The binder covers a largely helical surface near the N-terminus of its target, a tetratricopeptide repeat protein from Limnospira. Aliphatic and aromatic side chains line this surface, with polar and acidic groups around them. The binder is a helical miniprotein of 93 residues.

Target sequence: LNSIGGVYRQIGQPQEALTYFQQALSITREVSDRAGEATTLNSIGGVYRDIGQPQEALTYYQQALPIRREVSDRAGEATTLNNIGVVYSNIGQPQEALKYYQQALPI

Starting binder: SRADLARVYVEFKDKLKEGARSDKKDELKRLYNEWVDELSKAKTDDDKKRVSRKYLKRIFGVLGIDFDDDLFDRITFTIIIMMLALMETILFQ

Predicted structure:
Amino acid sequence: LNSIGGVYRQIGQPQEALTYFQQALSITREVSDRAGEATTLNSIGGVYRDIGQPQEALTYYQQALPIRREVSDRAGEATTLNNIGVVYSNIGQPQEALKYYQQALPI
Amino acid sequence: SRADLARVYVEFKDKLKEGARSDKKDELKRLYNEWVDELSKAKTDDDKKRVSRKYLKRIFGVLGIDFDDDLFDRITFTIIIMMLALMETILFQ
Repeated sequence: LNSIGGVYRQIGQPQEALTYFQQALSITREVSDRAGEATTLNSIGGVYRDIGQPQEALTYYQQALPIRREVSDRAGEATTLNNIGVVYSNIGQPQEALKYYQQALPI
Repeated sequence: SRADLARVYVEFKDKLKEGARSDKKDELKRLYNEWVDELSKAKTDDDKKRVSRKYLKRIFGVLGIDFDDDLFDRITFTIIIMMLALMETILFQ
């Protein structure tokens, strides 16, 4: 129902949210929670997208995507693919965006 | 401490997976939705932390996890984000 990437708006400013997510990322890596790692990476990408830093957003989304494939999280994979597509669309690359939307469709 | 947070994270995740396969699932989903709703209405950081402590205590009770009062005294938005993320991922998949 609620996107984890959207919840940060209720708890703080984007820079504060990035701090919280970086700490969460470190914990998920420490305990080898690959699914949690991908969720956290996707959330960081969302924050960067929201504050107008699309290259940083893509960097984090691209890290989340292979992990979501690794753990067979098909719903999460589709979410991340759509998020990448939105970033490319927002920066005026609709043909690149379509490539990612098309990967998300059969999910 | 950092080690305590990692331990609580793993215990919460494991118990949440167990709860999601049990008759507790609907109650856990309801508590998640109420927690998010009350967070959206809270105006100060202290209120957000107080709301979150209330719901985490209830959720730990449902899961059979001892609620550590030291965790509450040190509740941070990192803890809040991590626990909400686990609940959304495990309960709404």

All structures and outcomes described here come from computation, and none has been measured in the laboratory. Each step makes several replacements in the binder and is compared with the current lead, initially the starting design.

## Step 1: positions 2, 10 and 88

Changing Arg2 to Ala, Val10 to Ile and Glu88 to Pro gives a far poorer predicted binder, with no reliable bound structure. Alanine cannot reproduce Arg2's hydrogen bond to target Ser26 or its salt bridge with Glu30. Proline may distort helix 4 where Glu88 bonds to the backbone of target Ile4, while Ile10 adds bulk beside target Val31.

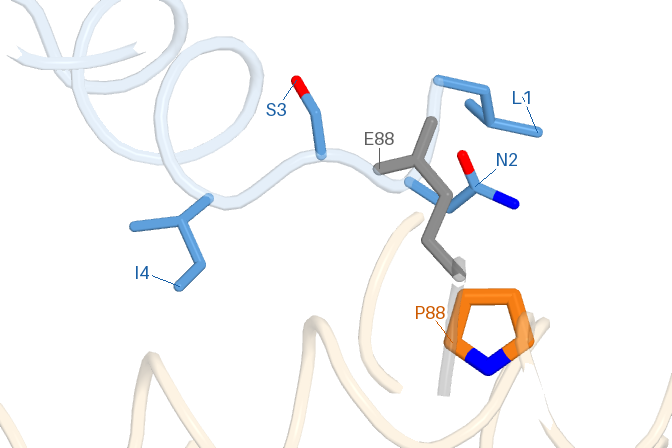
Glu88 to Pro near target Ser3 and Ile4, with the old side chain gray, the new one orange and target residues blue. Each close-up shows one of several predicted models, with close polar atoms joined by dashes; some don't hold up in repeat predictions, and the text doesn't count them.

## Step 2: positions 77 and 88

With Phe77 to Trp and Glu88 to Asp, computed binding goes down. Tryptophan keeps the ring's contacts with target Ile11 and Tyr20. The shorter aspartate loses the packing and hydrogen bond at target Ile4 and only grazes Leu1 and Ser3, suggesting that reach matters at position 88.

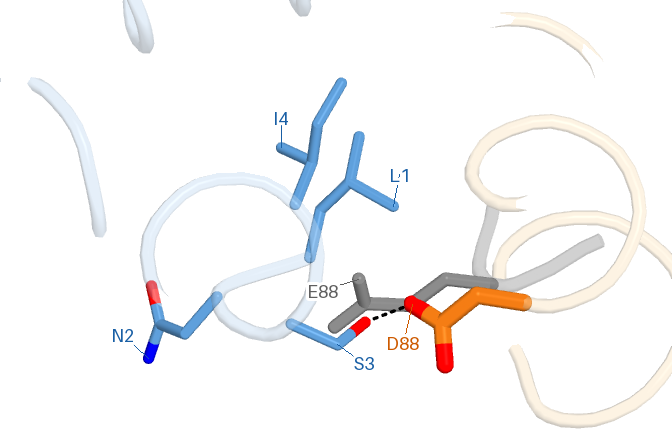
Glu88 to Asp beside target Leu1, Ser3 and Ile4.

## Step 3: positions 9 and 13

Tyr9 to Thr and Lys13 to His lower computed binding sharply, leaving the binder's placement uncertain. In the current lead, both helix 1 residues meet target Asp33, and Tyr9 hydrogen bonds to it while resting on Val31. Threonine is probably too short for this, and a mostly neutral histidine complements an acid less well than lysine.

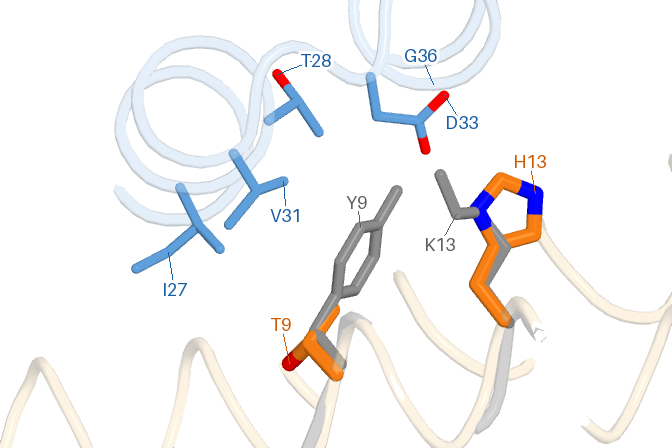
Tyr9 to Thr and Lys13 to His, overlaid on the earlier pose near target Val31 and Asp33.

## Step 4: positions 77 and 85

The variant with Phe77 to Lys and Ala85 to Phe is a poorer predicted binder. Lys77 forms a salt bridge with target Glu16 and retains Tyr20, but leaves Ile11. Phe85 keeps target Ile4 and adds Phe21 and Thr39. However, binder Ile81 loses Ile11 and Phe21, and binder Lys48 loses its bond to the target's Gln10 backbone. The new contacts apparently do not repay the disturbed packing.

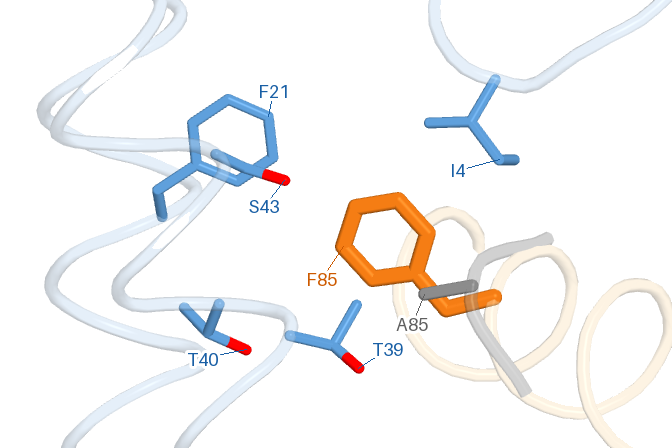
Ala85 to Phe among target Ile4, Phe21 and Thr39.

## Step 5: positions 9 and 82

Computed binding falls steeply with Tyr9 to Trp and Met82 to Ser, and no dependable pose emerges. Tryptophan lacks the hydroxyl that Tyr9 offers target Asp33. Serine is small and polar where Met82, on helix 4, covers target Ala24 and Ile27. Either change could be responsible.

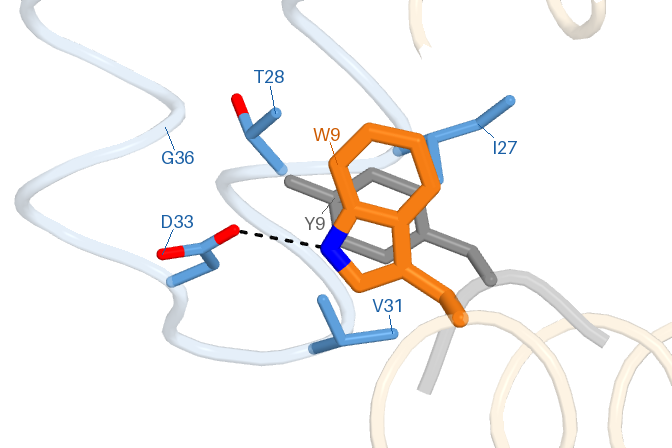
Tyr9 to Trp near target Val31 and Asp33.

## Step 6: positions 77 and 85

Phe77 to Leu with Ala85 to Val yields a much poorer predicted binder. Leu77 holds target Tyr20 but not Ile11, while Val85 gives up Ile4 for glancing contact with Phe21, Thr39 and Ser43. Binder Arg2 also slips off target Ile27. Both new side chains are hydrophobic, so shape seems to matter as well.

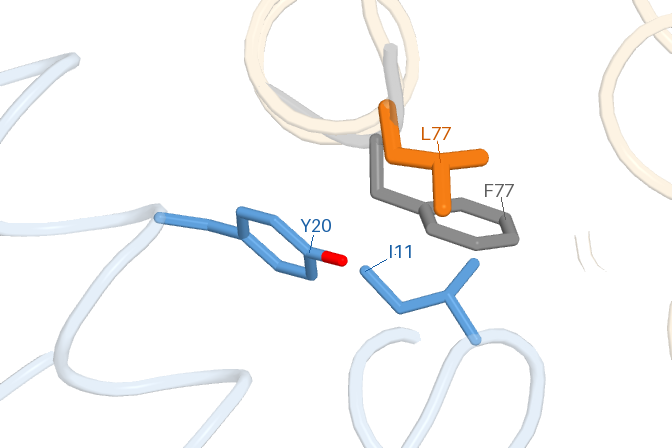
Phe77 to Leu beside target Ile11 and Tyr20.

## Step 7: positions 10, 86 and 93

When Val10 to Ala, Leu86 to Ile and Gln93 to Leu are combined, computed binding drops markedly. Positions 86 and 93 only brush the target before and after. Ala10 loses the contact with target Val31, binder Tyr9 loses its packing on Val31 and Asp33, and binder Arg2 leaves Ile27. This points to a loosening of helix 1.

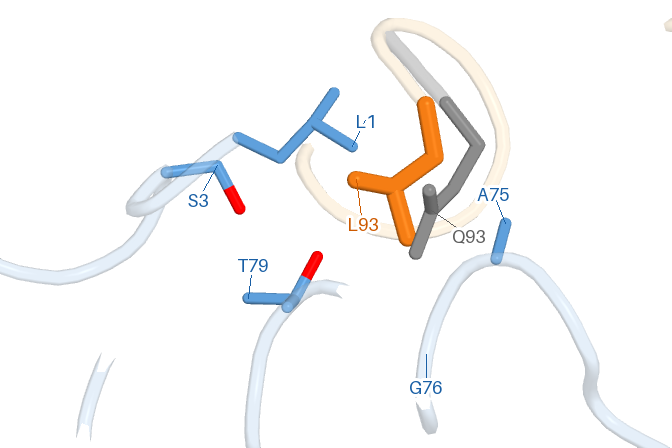
Gln93 to Leu near target Ala75 and Thr79, with the old binder overlaid on the new pose.

## Step 8: positions 5 and 81

Leu5 to Trp and Ile81 to Val leave computed binding essentially unchanged. Trp5 makes no lasting contact where leucine meets target Ile27, and Val81 keeps Ile11 and Phe21 but loses Tyr20. Binder Thr78 gains target Ala24, which may compensate. The pair is not retained.

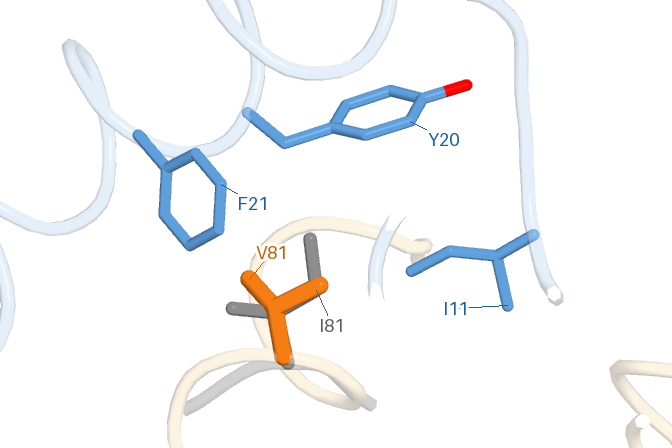
Ile81 to Val beside target Ile11, Tyr20 and Phe21.

## Step 9: positions 36 and 77

A far poorer predicted binder results from Val36 to Leu and Phe77 to Ala, without a trustworthy bound arrangement. Val36, on helix 2, only skims target Asn2 and Gln10. Removing the ring that covers target Ile11 and Tyr20 is the likelier cause, although it is not tested alone.

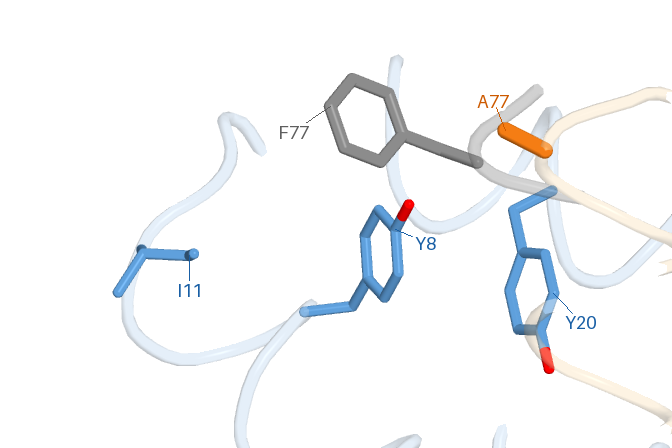
Phe77 to Ala near target Tyr8, Ile11 and Tyr20.

## Step 10: positions 77 and 88

Pairing Phe77 to Trp with Glu88 to Asn sends computed binding far down, and the pose is unresolved. Only residue 88 differs from step 2, so alongside Trp77, asparagine fares worse than aspartate. Both may be too short to pack on target Ile4, but the contacts do not explain their difference.

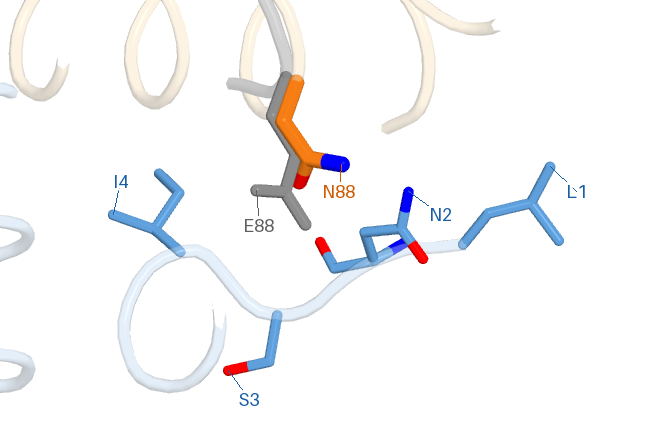
Glu88 to Asn, overlaid on the earlier pose beside target Ser3 and Ile4.

## Step 11: positions 2, 82 and 85

With Arg2 to Lys, Met82 to Leu and Ala85 to Gln, computed binding goes up. Lys2 preserves arginine's contacts with target Ser26, Ile27 and Glu30, and Leu82 still covers Ala24 and Ile27. Gln85 trades target Ile4 for packing on Thr39 and hydrogen bonds to Thr40 and Ser43. Binder Thr78 gains target Ala24, though Glu88 loses its bond to the Ile4 backbone. Matching an amide to the target's hydroxyls is a plausible source of the gain, but is not isolated. All three replacements enter the current lead.

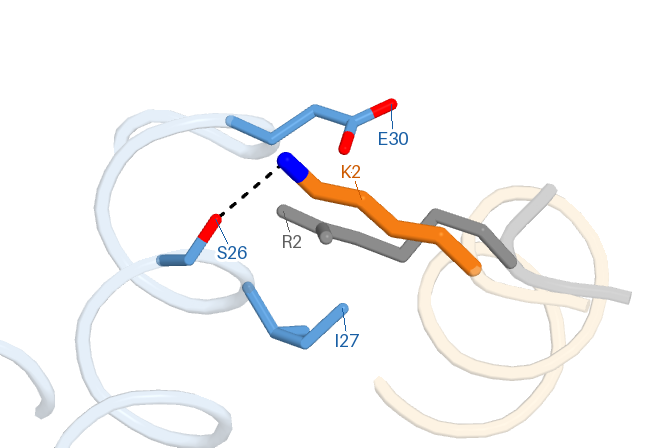
Arg2 to Lys beside target Ser26, Ile27 and Glu30.

## Step 12: positions 39 and 75

Leu39 to Phe and Ile75 to Tyr produce a better predicted binder. Leu39 only grazes target Gln10, whereas phenylalanine lies against Val7 and Ile11. Tyr75 reaches target Gln23 from a previously unengaged position. Binder Val36 also gains target Asn2, while Ile81 packs against target Tyr8 and Gln85 hydrogen bonds to it. The larger rings seem to fill spare room, and both are carried forward.

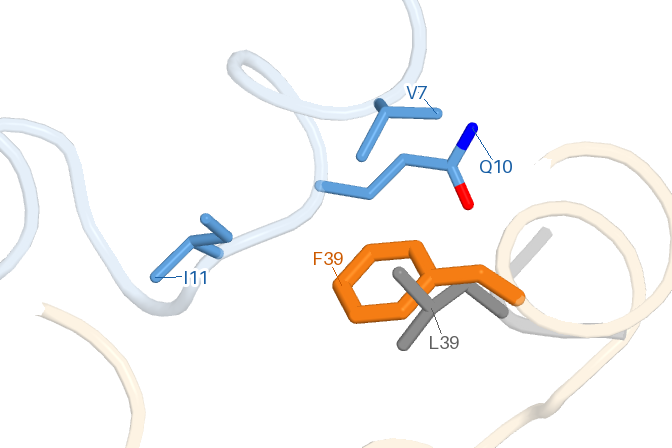
Leu39 to Phe near target Val7, Gln10 and Ile11.

## Step 13: positions 36 and 88

Val36 to Ile together with Glu88 to Gln raises computed binding. Isoleucine keeps target Asn2 and Val7 and extends to Ser3 and Ile4. Gln88 drops the charge but keeps its length and its packing on Ile4. Binder Ser40 gains target Asn2, Gln85 leaves Tyr8 and bonds to the Gly36 backbone, and Phe39 loses Ile11. Fuller coverage of the target's N-terminus may explain the result, and this variant becomes the current lead.

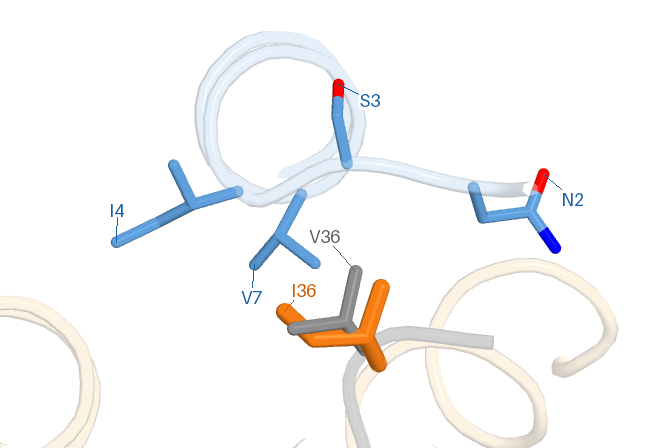
Val36 to Ile against target Asn2, Ser3, Ile4 and Val7.

## Step 14: positions 81 and 84

After Ile81 to Pro and Leu84 to Glu, the design is a much poorer predicted binder. Ile81 spans target Tyr8, Ile11, Tyr20 and Phe21, but proline only skims Phe21 and may bend helix 4. Glu84 exchanges target Val7 for Ser3 and puts a charge beside Ile4. Binder Ile36 loses Ser3 and Val7, Asp37 loses its bond to Asn2, and Asp45 approaches the like-charged target Glu16, suggesting a wider shift.

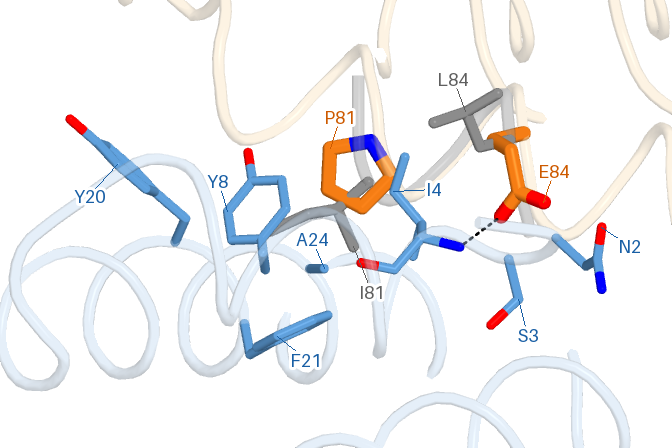
Ile81 to Pro and Leu84 to Glu near target Ile4, Tyr8, Tyr20 and Phe21.

## Step 15: positions 5, 39 and 82

Computed binding goes down heavily with Leu5 to Glu, Phe39 to Asp and Leu82 to Val, and no convincing complex is predicted. Acids replace the hydrophobic groups facing target Ile27 and Val7, where burying a charge is probably costly. Valine also has less reach toward target Ala24 and Ile27.

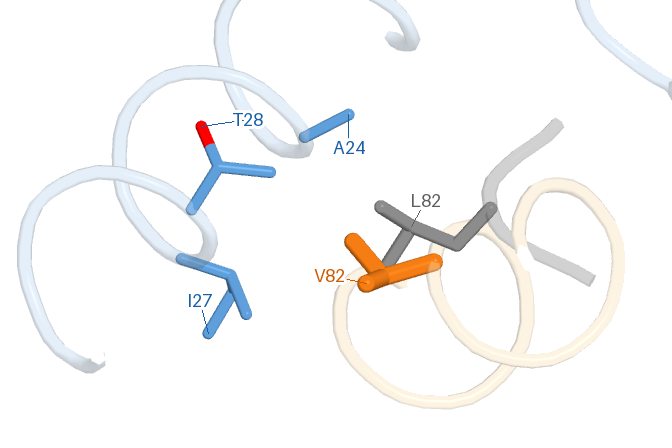
Leu82 to Val beside target Ala24 and Ile27.

## Step 16: positions 37 and 42

Asp37 to Gln and Ala42 to Gln make little difference to computed binding. Gln37 gives up the hydrogen bond to target Asn2, and loop residue 42 still only brushes Gln10. These peripheral positions appear tolerant, and the current lead stands.

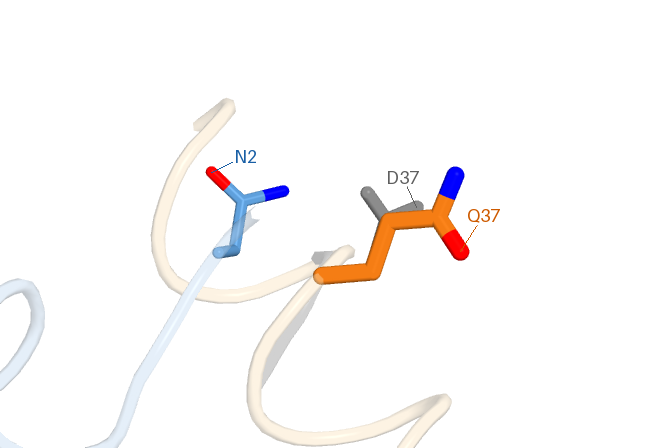
Asp37 to Gln beside target Asn2.

## What the target asks of a binder

The best design combines the replacements of steps 11, 12 and 13. It is a far better predicted binder than the start, with a confidently modelled interface.

Final binder: SKADLARVYVEFKDKLKEGARSDKKDELKRLYNEWIDEFSKAKTDDDKKRVSRKYLKRIFGVLGIDFDDDLFDRYTFTIIILMLQLMQTILFQ

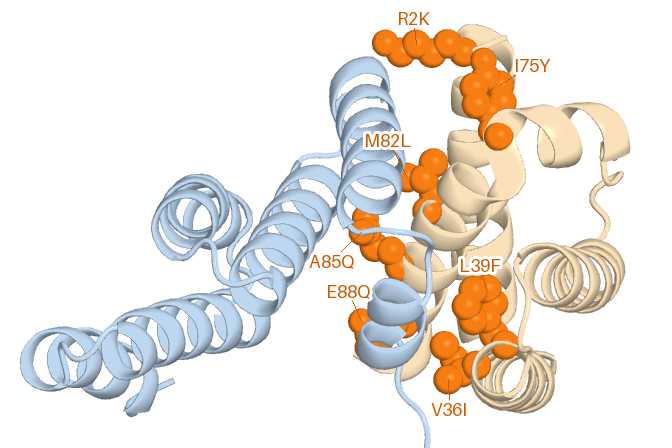
The final complex, with the target pale blue, the binder pale orange and side chains that differ from the start as orange spheres.

Because the replacements come in groups, individual preferences are inferences. The predictions favor a hydrophobic face on helix 4, with Phe77 over target Ile11 and Tyr20, Ile81 among the aromatic rings, Leu82 on Ala24 and Ile27, and Leu84 on Ile4 and Val7. They also favor a hydrogen-bonding Gln85 toward target Gly36 and Thr40, and a side chain as long as glutamine at position 88.

On helix 2, the favored Ile36 and Phe39 cover the target's N-terminal stretch around Val7. On helix 1, the predictions favor a basic residue at position 2 near target Ser26 and Glu30, Tyr9 and Lys13 at Asp33, and Val10 on Val31. They weigh against proline in helix 4, acids facing hydrophobic target residues, and shortened side chains at positions 9, 10, 77, 82 and 88.